The starting design is a 69-residue helical minibinder set against a DUF559 domain-containing protein from Microbacterium.

Target: MTTPASTWAMLGGELSERWLVILGDHFVRVPRDHRGRAMPNARLATPAQLEAAALAPGRRHRKALVRALTSVRVGSASRLETEYRLDAEAARLPHMDLDVEVRGADGALIAIVDGMHRAFDLIVEVEGDHHRTDRAQWNRDIDRTAALAAQGWEVVRLTSRRIRDGSATSVVRSALHRHGWSGPRGH

Starting design: DKKKKKKAKKALKDFRDENPDDEDAKEIVKVLKIMFKIFPDDDDEDDLKLLLKIIKFARRAFNRRRRRR

Co-folded model of the target and the binder:
Amino acid sequence: MTTPASTWAMLGGELSERWLVILGDHFVRVPRDHRGRAMPNARLATPAQLEAAALAPGRRHRKALVRALTSVRVGSASRLETEYRLDAEAARLPHMDLDVEVRGADGALIAIVDGMHRAFDLIVEVEGDHHRTDRAQWNRDIDRTAALAAQGWEVVRLTSRRIRDGSATSVVRSALHRHGWSGPRGH
Amino acid sequence: DKKKKKKAKKALKDFRDENPDDEDAKEIVKVLKIMFKIFPDDDDEDDLKLLLKIIKFARRAFNRRRRRR
Repeated sequence: MTTPASTWAMLGGELSERWLVILGDHFVRVPRDHRGRAMPNARLATPAQLEAAALAPGRRHRKALVRALTSVRVGSASRLETEYRLDAEAARLPHMDLDVEVRGADGALIAIVDGMHRAFDLIVEVEGDHHRTDRAQWNRDIDRTAALAAQGWEVVRLTSRRIRDGSATSVVRSALHRHGWSGPRGH
Repeated sequence: DKKKKKKAKKALKDFRDENPDDEDAKEIVKVLKIMFKIFPDDDDEDDLKLLLKIIKFARRAFNRRRRRR
């Protein structure tokens, strides 16, 4: 029986490893409703289901599928988020938590952020490809950054252009150093 | 760019219409629609070419199934 996971695995010979990770991340993402609440019943596949599809008897391109699975993570909501994360991991930036709820002392939800370097008080926000800027969106972005700053977080916003040209990791690396990161260790 | 996106949508529709009662084809169509959402850059010809290649691959795989019947 064909499932989202088996369809993903069928594409192992047609997609690059990078695209297998992009699609895999989309499948394992737990969607959220308009209020930010997790909707686990709307998830297309679990990581275990992707693994089972990759290891199914007779599966072609198993090596490529298994390599891609080492990089698939729950929490990336877009192609750009996945692409940045892969570049950041290749650049040996420190661990980044994904899809993180930031709450105030009273437990109220302040924001759901794309990425968080918890040890360095740094939030990474990935901007979409659409560059529609209206006053309401601009004001929401300002309010969001101010609310996060009040909780002690610096927000680094990454554009699609910086992710595509490879400079996004340098921007985040500079912010990490400002927050006390001393660089990658040998292992 | 809009023309390639329309072409990809028609190819997906054609695949669905070629296999209307096939439950495996229905699931593949659902996943291909998801790939449309993941590839949101209407001006990126490489993404649209990849999507069309994948739709064509699925159609060939299902044509082989029909001939074996």

The binder's second helix runs from the target's Thr2 toward its Trp19, Leu23 and His26. The third helix covers the target's Met10, Leu11, Glu14 and Leu15, and forms a salt bridge with its Arg79. Every structure here, and every gain, loss or tie, is computed rather than measured.

Q: Does p.Ile34Gly + p.Lys53Asn + p.Phe57Ile hurt predicted binding?

A: Yes, it does, and the candidate cannot be placed reliably. Binder Ile34 rests on the target's His26 and Phe27, while binder Phe57 covers target Met10 and Glu14, which binder Lys53 only grazes. Shrinking these side chains probably costs packing, though their effects cannot be separated.

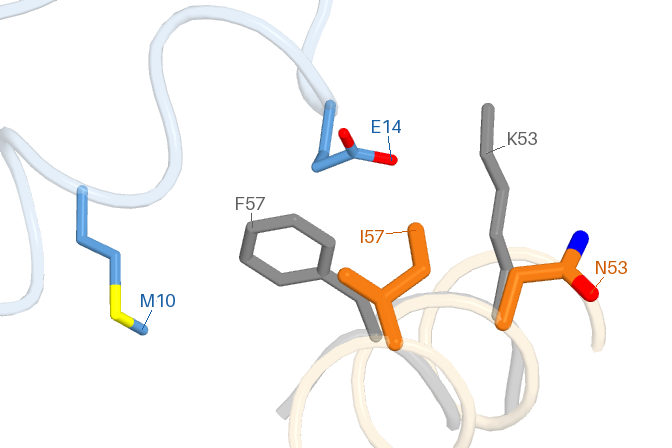
Binder p.Phe57Ile + p.Lys53Asn, laid onto the earlier pose near target Met10 and Glu14, with old side chains gray, new ones orange and target residues blue. These views use one predicted model apiece and draw its polar contacts as dashes; the text counts only contacts that most of the models share.

Q: Is the p.Ile28Pro + p.Lys53Leu candidate expected to bind worse?

A: Yes, worse, with no dependable pose. Binder Ile28 leans on target Thr2, and proline may distort its helix. Leucine at 53 also removes a positive charge near target Glu14.

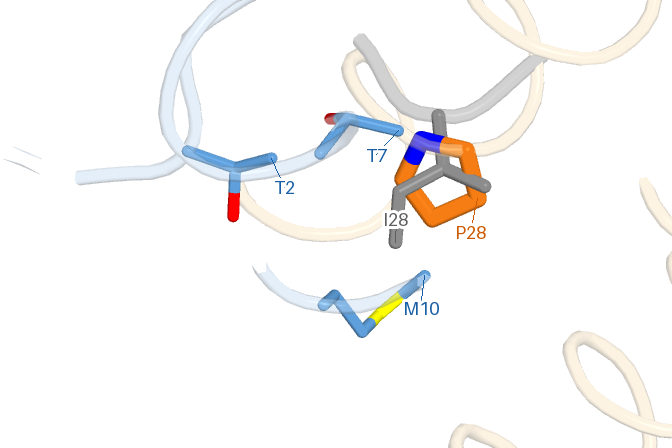
Binder p.Ile28Pro, laid onto the earlier pose near target Thr2, Thr7 and Met10.

Q: If p.Glu27Pro + p.Asp47Arg + p.Leu50Phe were adopted, would it be worth keeping?

A: No, predicted binding declines and the pose is uncertain. Proline replaces a helical residue lying along target Thr2, Thr3 and Pro4. Arginine turns the salt bridge with target Arg79 into a likely repulsion, and phenylalanine may crowd target Leu15 and Trp19.

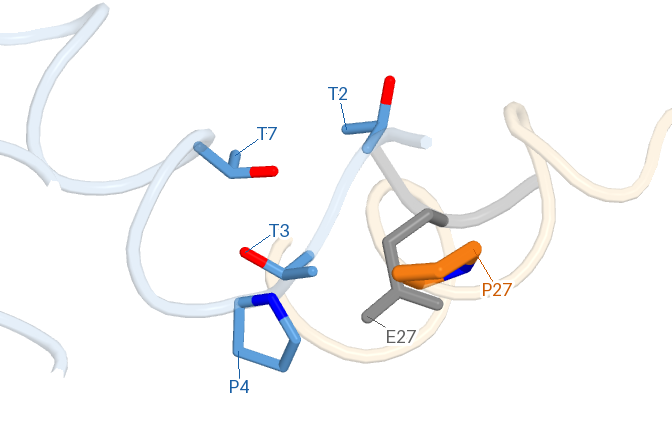
Binder p.Glu27Pro near target Thr2, Thr3, Pro4 and Thr7.

Q: Does p.Met35Ile hurt modelled binding?

A: No, it helps, and the candidate becomes the working design. In the second helix, methionine reaches target Leu15 and Leu23, while isoleucine keeps only Leu23. The contacts do not explain the gain, though a stiffer hydrophobic side chain may settle more easily.

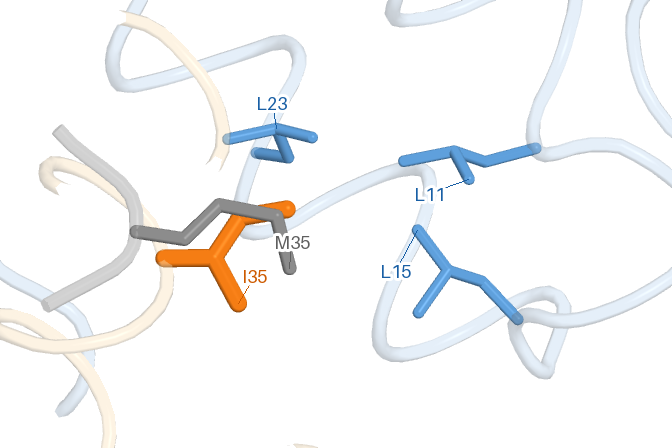
Binder p.Met35Ile near target Leu11, Leu15 and Leu23.

Q: Is p.Phe39Trp + p.Ala61Ile + p.Arg65Asp predicted to bind worse?

A: Yes, far worse, and no convincing pose emerges. Binder Phe39 sits in a loop against target Trp19, where a larger ring may not fit. Binder Ala61 and Arg65 only brush target Met10 and Thr2 respectively, but either change could contribute.

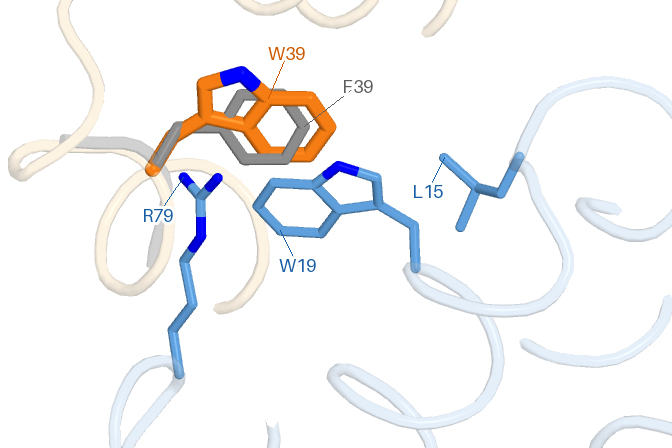
Binder p.Phe39Trp near target Leu15, Trp19 and Arg79.

Q: Would p.Asp47Ala + p.Leu50Met + p.Ile54Trp be worth adopting?

A: No, predicted binding falls sharply and the placement is unreliable. Alanine cannot pair with target Arg79, and tryptophan may overfill the spot binder Ile54 occupies against target Leu11 and Leu15. Binder Leu50 has only glancing contacts here, and methionine's share is unknown.

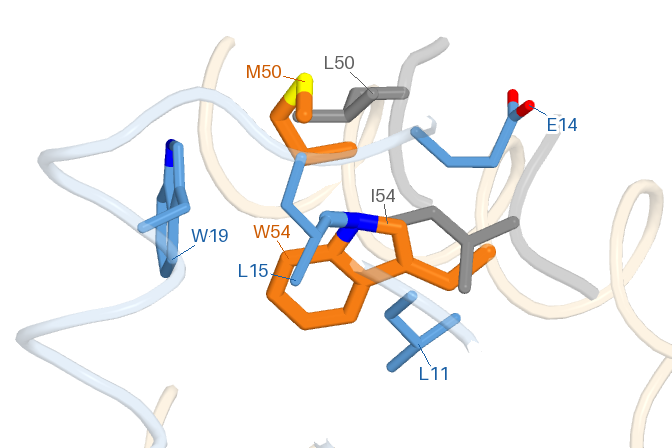
Binder p.Ile54Trp + p.Leu50Met near target Leu11, Glu14, Leu15 and Trp19.

Q: Does p.Leu12Ile + p.Asp24Asn hurt predicted binding?

A: No, it helps, and both changes join the working design. Position 12, in the binder's first helix, makes no lasting target contact either way. Asn24 keeps aspartate's packing and hydrogen bond to the backbone of target Thr2, but loses the bond to its side chain. These contacts leave the improvement unexplained.

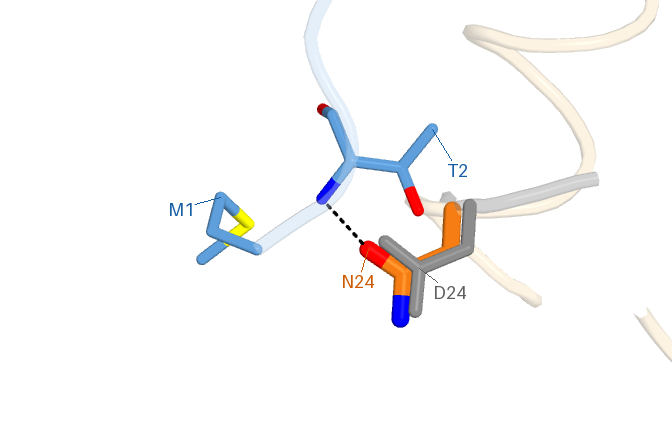
Binder p.Asp24Asn near target Met1 and Thr2.

Q: Is the p.Phe39Met candidate expected to bind worse?

A: No, better, so it is carried forward. Methionine gives up the ring's contact with target Leu15, but stays on target Trp19 and preserves the loop's backbone hydrogen bond to target Arg79. A slimmer, flexible side chain may suit this spot, which would fit the earlier result with tryptophan.

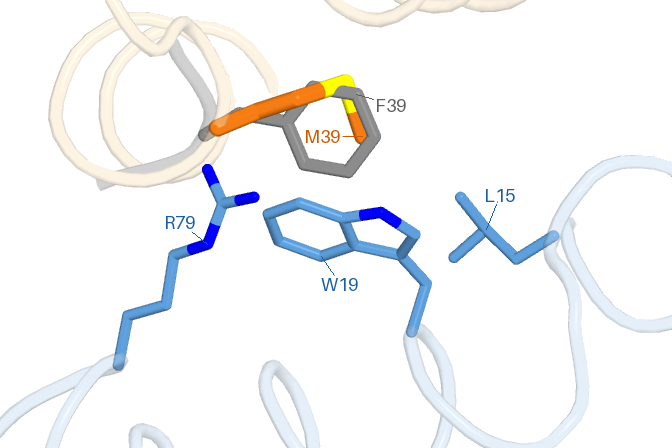
Binder p.Phe39Met near target Leu15, Trp19 and Arg79.

Q: If p.Glu27Arg + p.Leu50His + p.Ala61Ser were adopted, would it be worth keeping?

A: No, modelled binding drops steeply despite new contacts. Binder Arg27 adds target Met1 and a hydrogen bond to the backbone of Thr2. Binder His50 bonds to the backbone of target Glu14 and presses on Leu15, while Ser61, like alanine, skims target Met10. However, binder Lys53 loses the salt bridge it now makes with Glu14. That loss, or polar histidine beside a hydrophobic patch, may outweigh the additions.

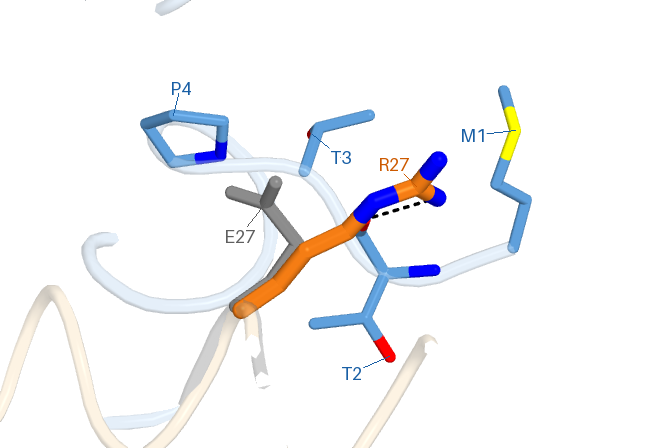
Binder p.Glu27Arg near target Met1, Thr2, Thr3 and Pro4.

Q: Does p.Arg65Trp hurt predicted binding?

A: No, it is essentially unchanged, and the working design stays. Arginine, late in the third helix, hydrogen-bonds to target Thr2, whereas tryptophan finds no stable partner. This peripheral bond seems to matter little.

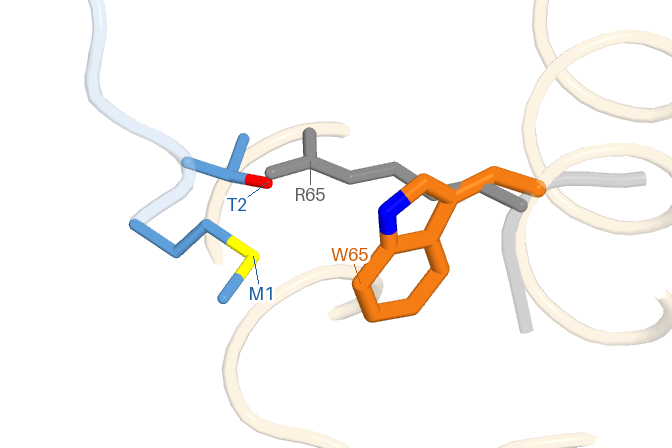
Binder p.Arg65Trp near target Met1 and Thr2.

Q: Is the p.Phe57Leu candidate predicted to bind worse?

A: Yes, far worse. Phenylalanine spans the target's Met10, Leu11 and Glu14, but leucine retains only Glu14. Binder Leu50 gains packing on target Leu15 without making up the loss. Hydrophobicity alone appears insufficient: the ring's breadth probably matters, consistent with the earlier isoleucine candidate.

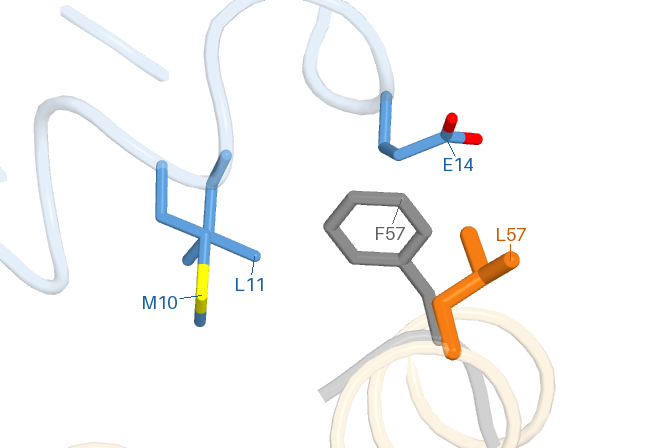
Binder p.Phe57Leu near target Met10, Leu11 and Glu14.

Q: Would p.Lys30Trp + p.Lys53Asn be worth adopting?

A: No, predicted binding declines greatly. Binder Lys30 hardly reaches target Leu44, while tryptophan packs against both it and Pro4. But Asn53 forfeits the salt bridge to target Glu14, and binder Asn24 and Met39 lose their hydrogen bonds to target Thr2 and Arg79. The new bulk may shift the binder, trading away polar anchors.

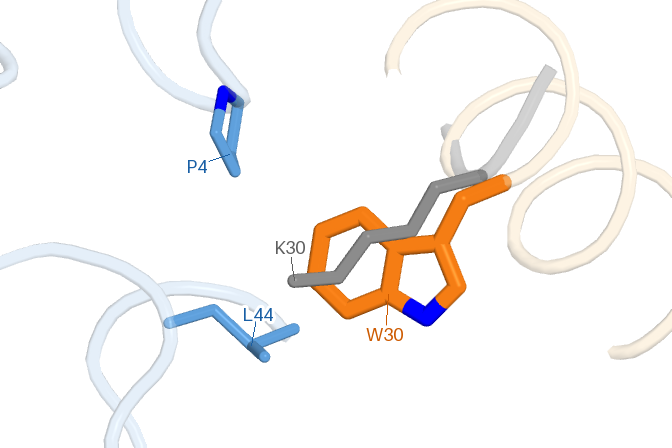
Binder p.Lys30Trp near target Pro4 and Leu44.

Q: Does p.Lys6Arg + p.Ile38Met + p.Ala58Ser hurt modelled binding?

A: No, it helps, and all three enter the working design. Binder Ile38 rests on target His26, whereas the longer methionine also reaches Trp19, Ile22 and Arg79, with its backbone hydrogen-bonding to that arginine. Binder Ile28 gains target Met10 and Leu11, while binder Val31 and Met39 shed some packing. Neither Arg6 nor Ser58 holds a target contact, so Met38 is the plausible contributor, though it is not tested alone.

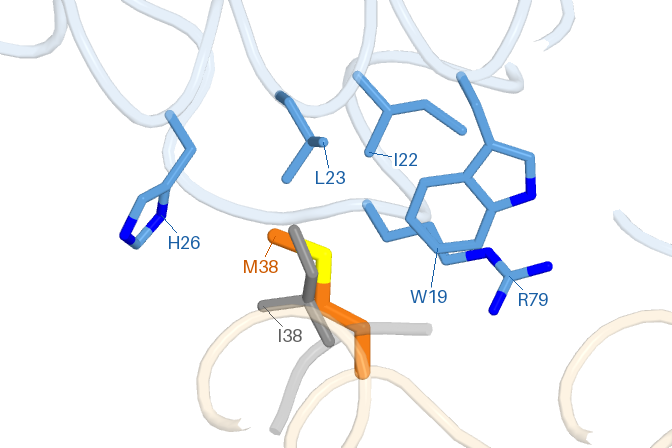
Binder p.Ile38Met near target Trp19, Ile22, Leu23, His26 and Arg79.

Q: Is the p.Asp42Ser candidate expected to bind worse?

A: Yes, worse. Neither side chain at this loop position engages the target, yet binder Phe57 slips off target Met10. The effect is presumably indirect, perhaps through loop shape or charge.

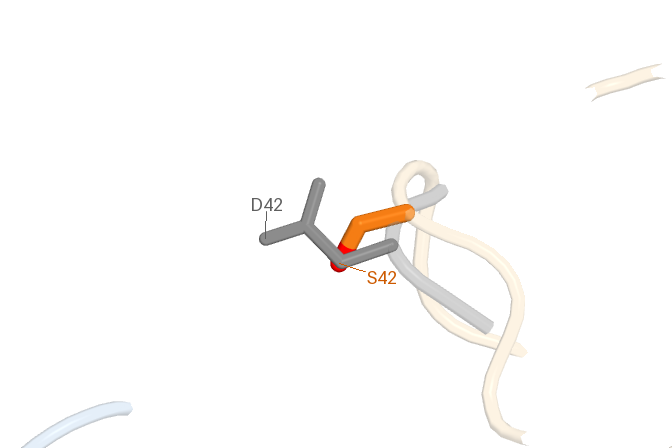
Binder p.Asp42Ser, with no target residue close enough to draw.

Q: If p.Glu27Met + p.Ser58Leu were adopted, would it be worth keeping?

A: Not especially, since predicted binding barely moves, and neither change is kept. Binder Met27 stays on target Thr2 and trades Thr7 for Thr3 and Pro4, while Leu58 newly covers target Thr7 and Leu11. Binder Ile28 loses target Met10 and Leu11, so packing seems to be redistributed rather than improved.

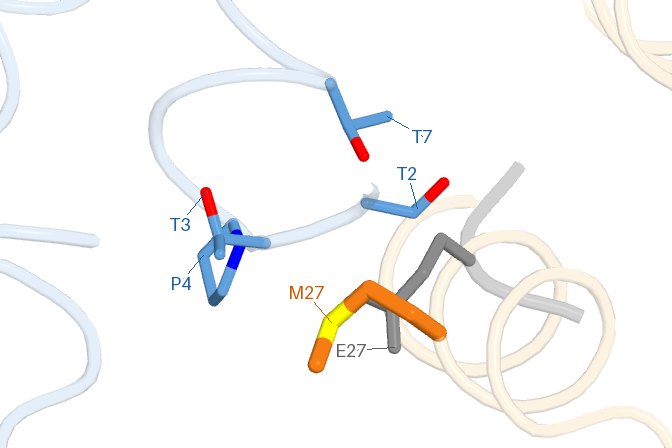
Binder p.Glu27Met near target Thr2, Thr3, Pro4 and Thr7.

The best design overall carries p.Lys6Arg + p.Leu12Ile + p.Asp24Asn + p.Met35Ile + p.Ile38Met + p.Phe39Met + p.Ala58Ser. It is predicted to bind far better than the start, with a confidently modelled interface.

Final design: DKKKKRKAKKAIKDFRDENPDDENAKEIVKVLKIIFKMMPDDDDEDDLKLLLKIIKFSRRAFNRRRRRR

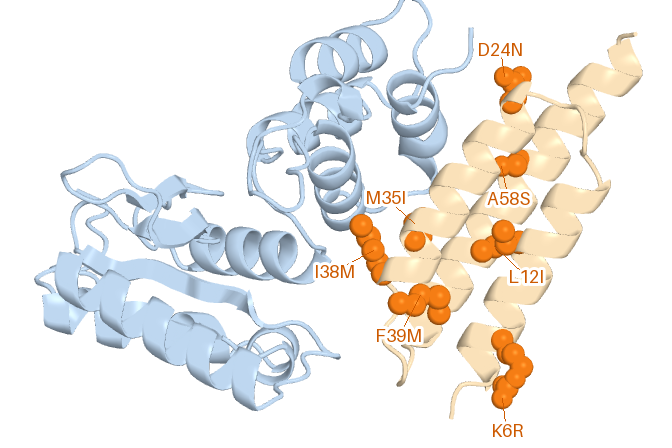
The final complex, with the target pale blue, the binder pale orange and side chains that differ from the start as orange spheres.

What does this target want? The predictions favor well-fitted hydrophobic side chains along its helices. The clearest preferences are the binder's aromatic Phe57 over target Met10, Leu11 and Glu14, Ile35 against target Trp19 and Leu23, and flexible Met39 in the loop. Less directly supported are a long Met38 reaching target Trp19, Ile22 and His26, and aliphatic residues at binder positions 28, 31, 34, 50 and 54.

Around that core, the modelled interface pairs binder Asp47 with target Arg79, binder Lys53 with target Glu14, binder Asn24 with target Thr2, and binder Asp41 with target His130.

The predictions argue against shrinking binder Phe57 or replacing Asp42 with serine. On evidence from combined changes only, they also discourage proline or glycine in the second helix, tryptophan at binder positions 30, 39 or 54, and removing the charges at 47 and 53.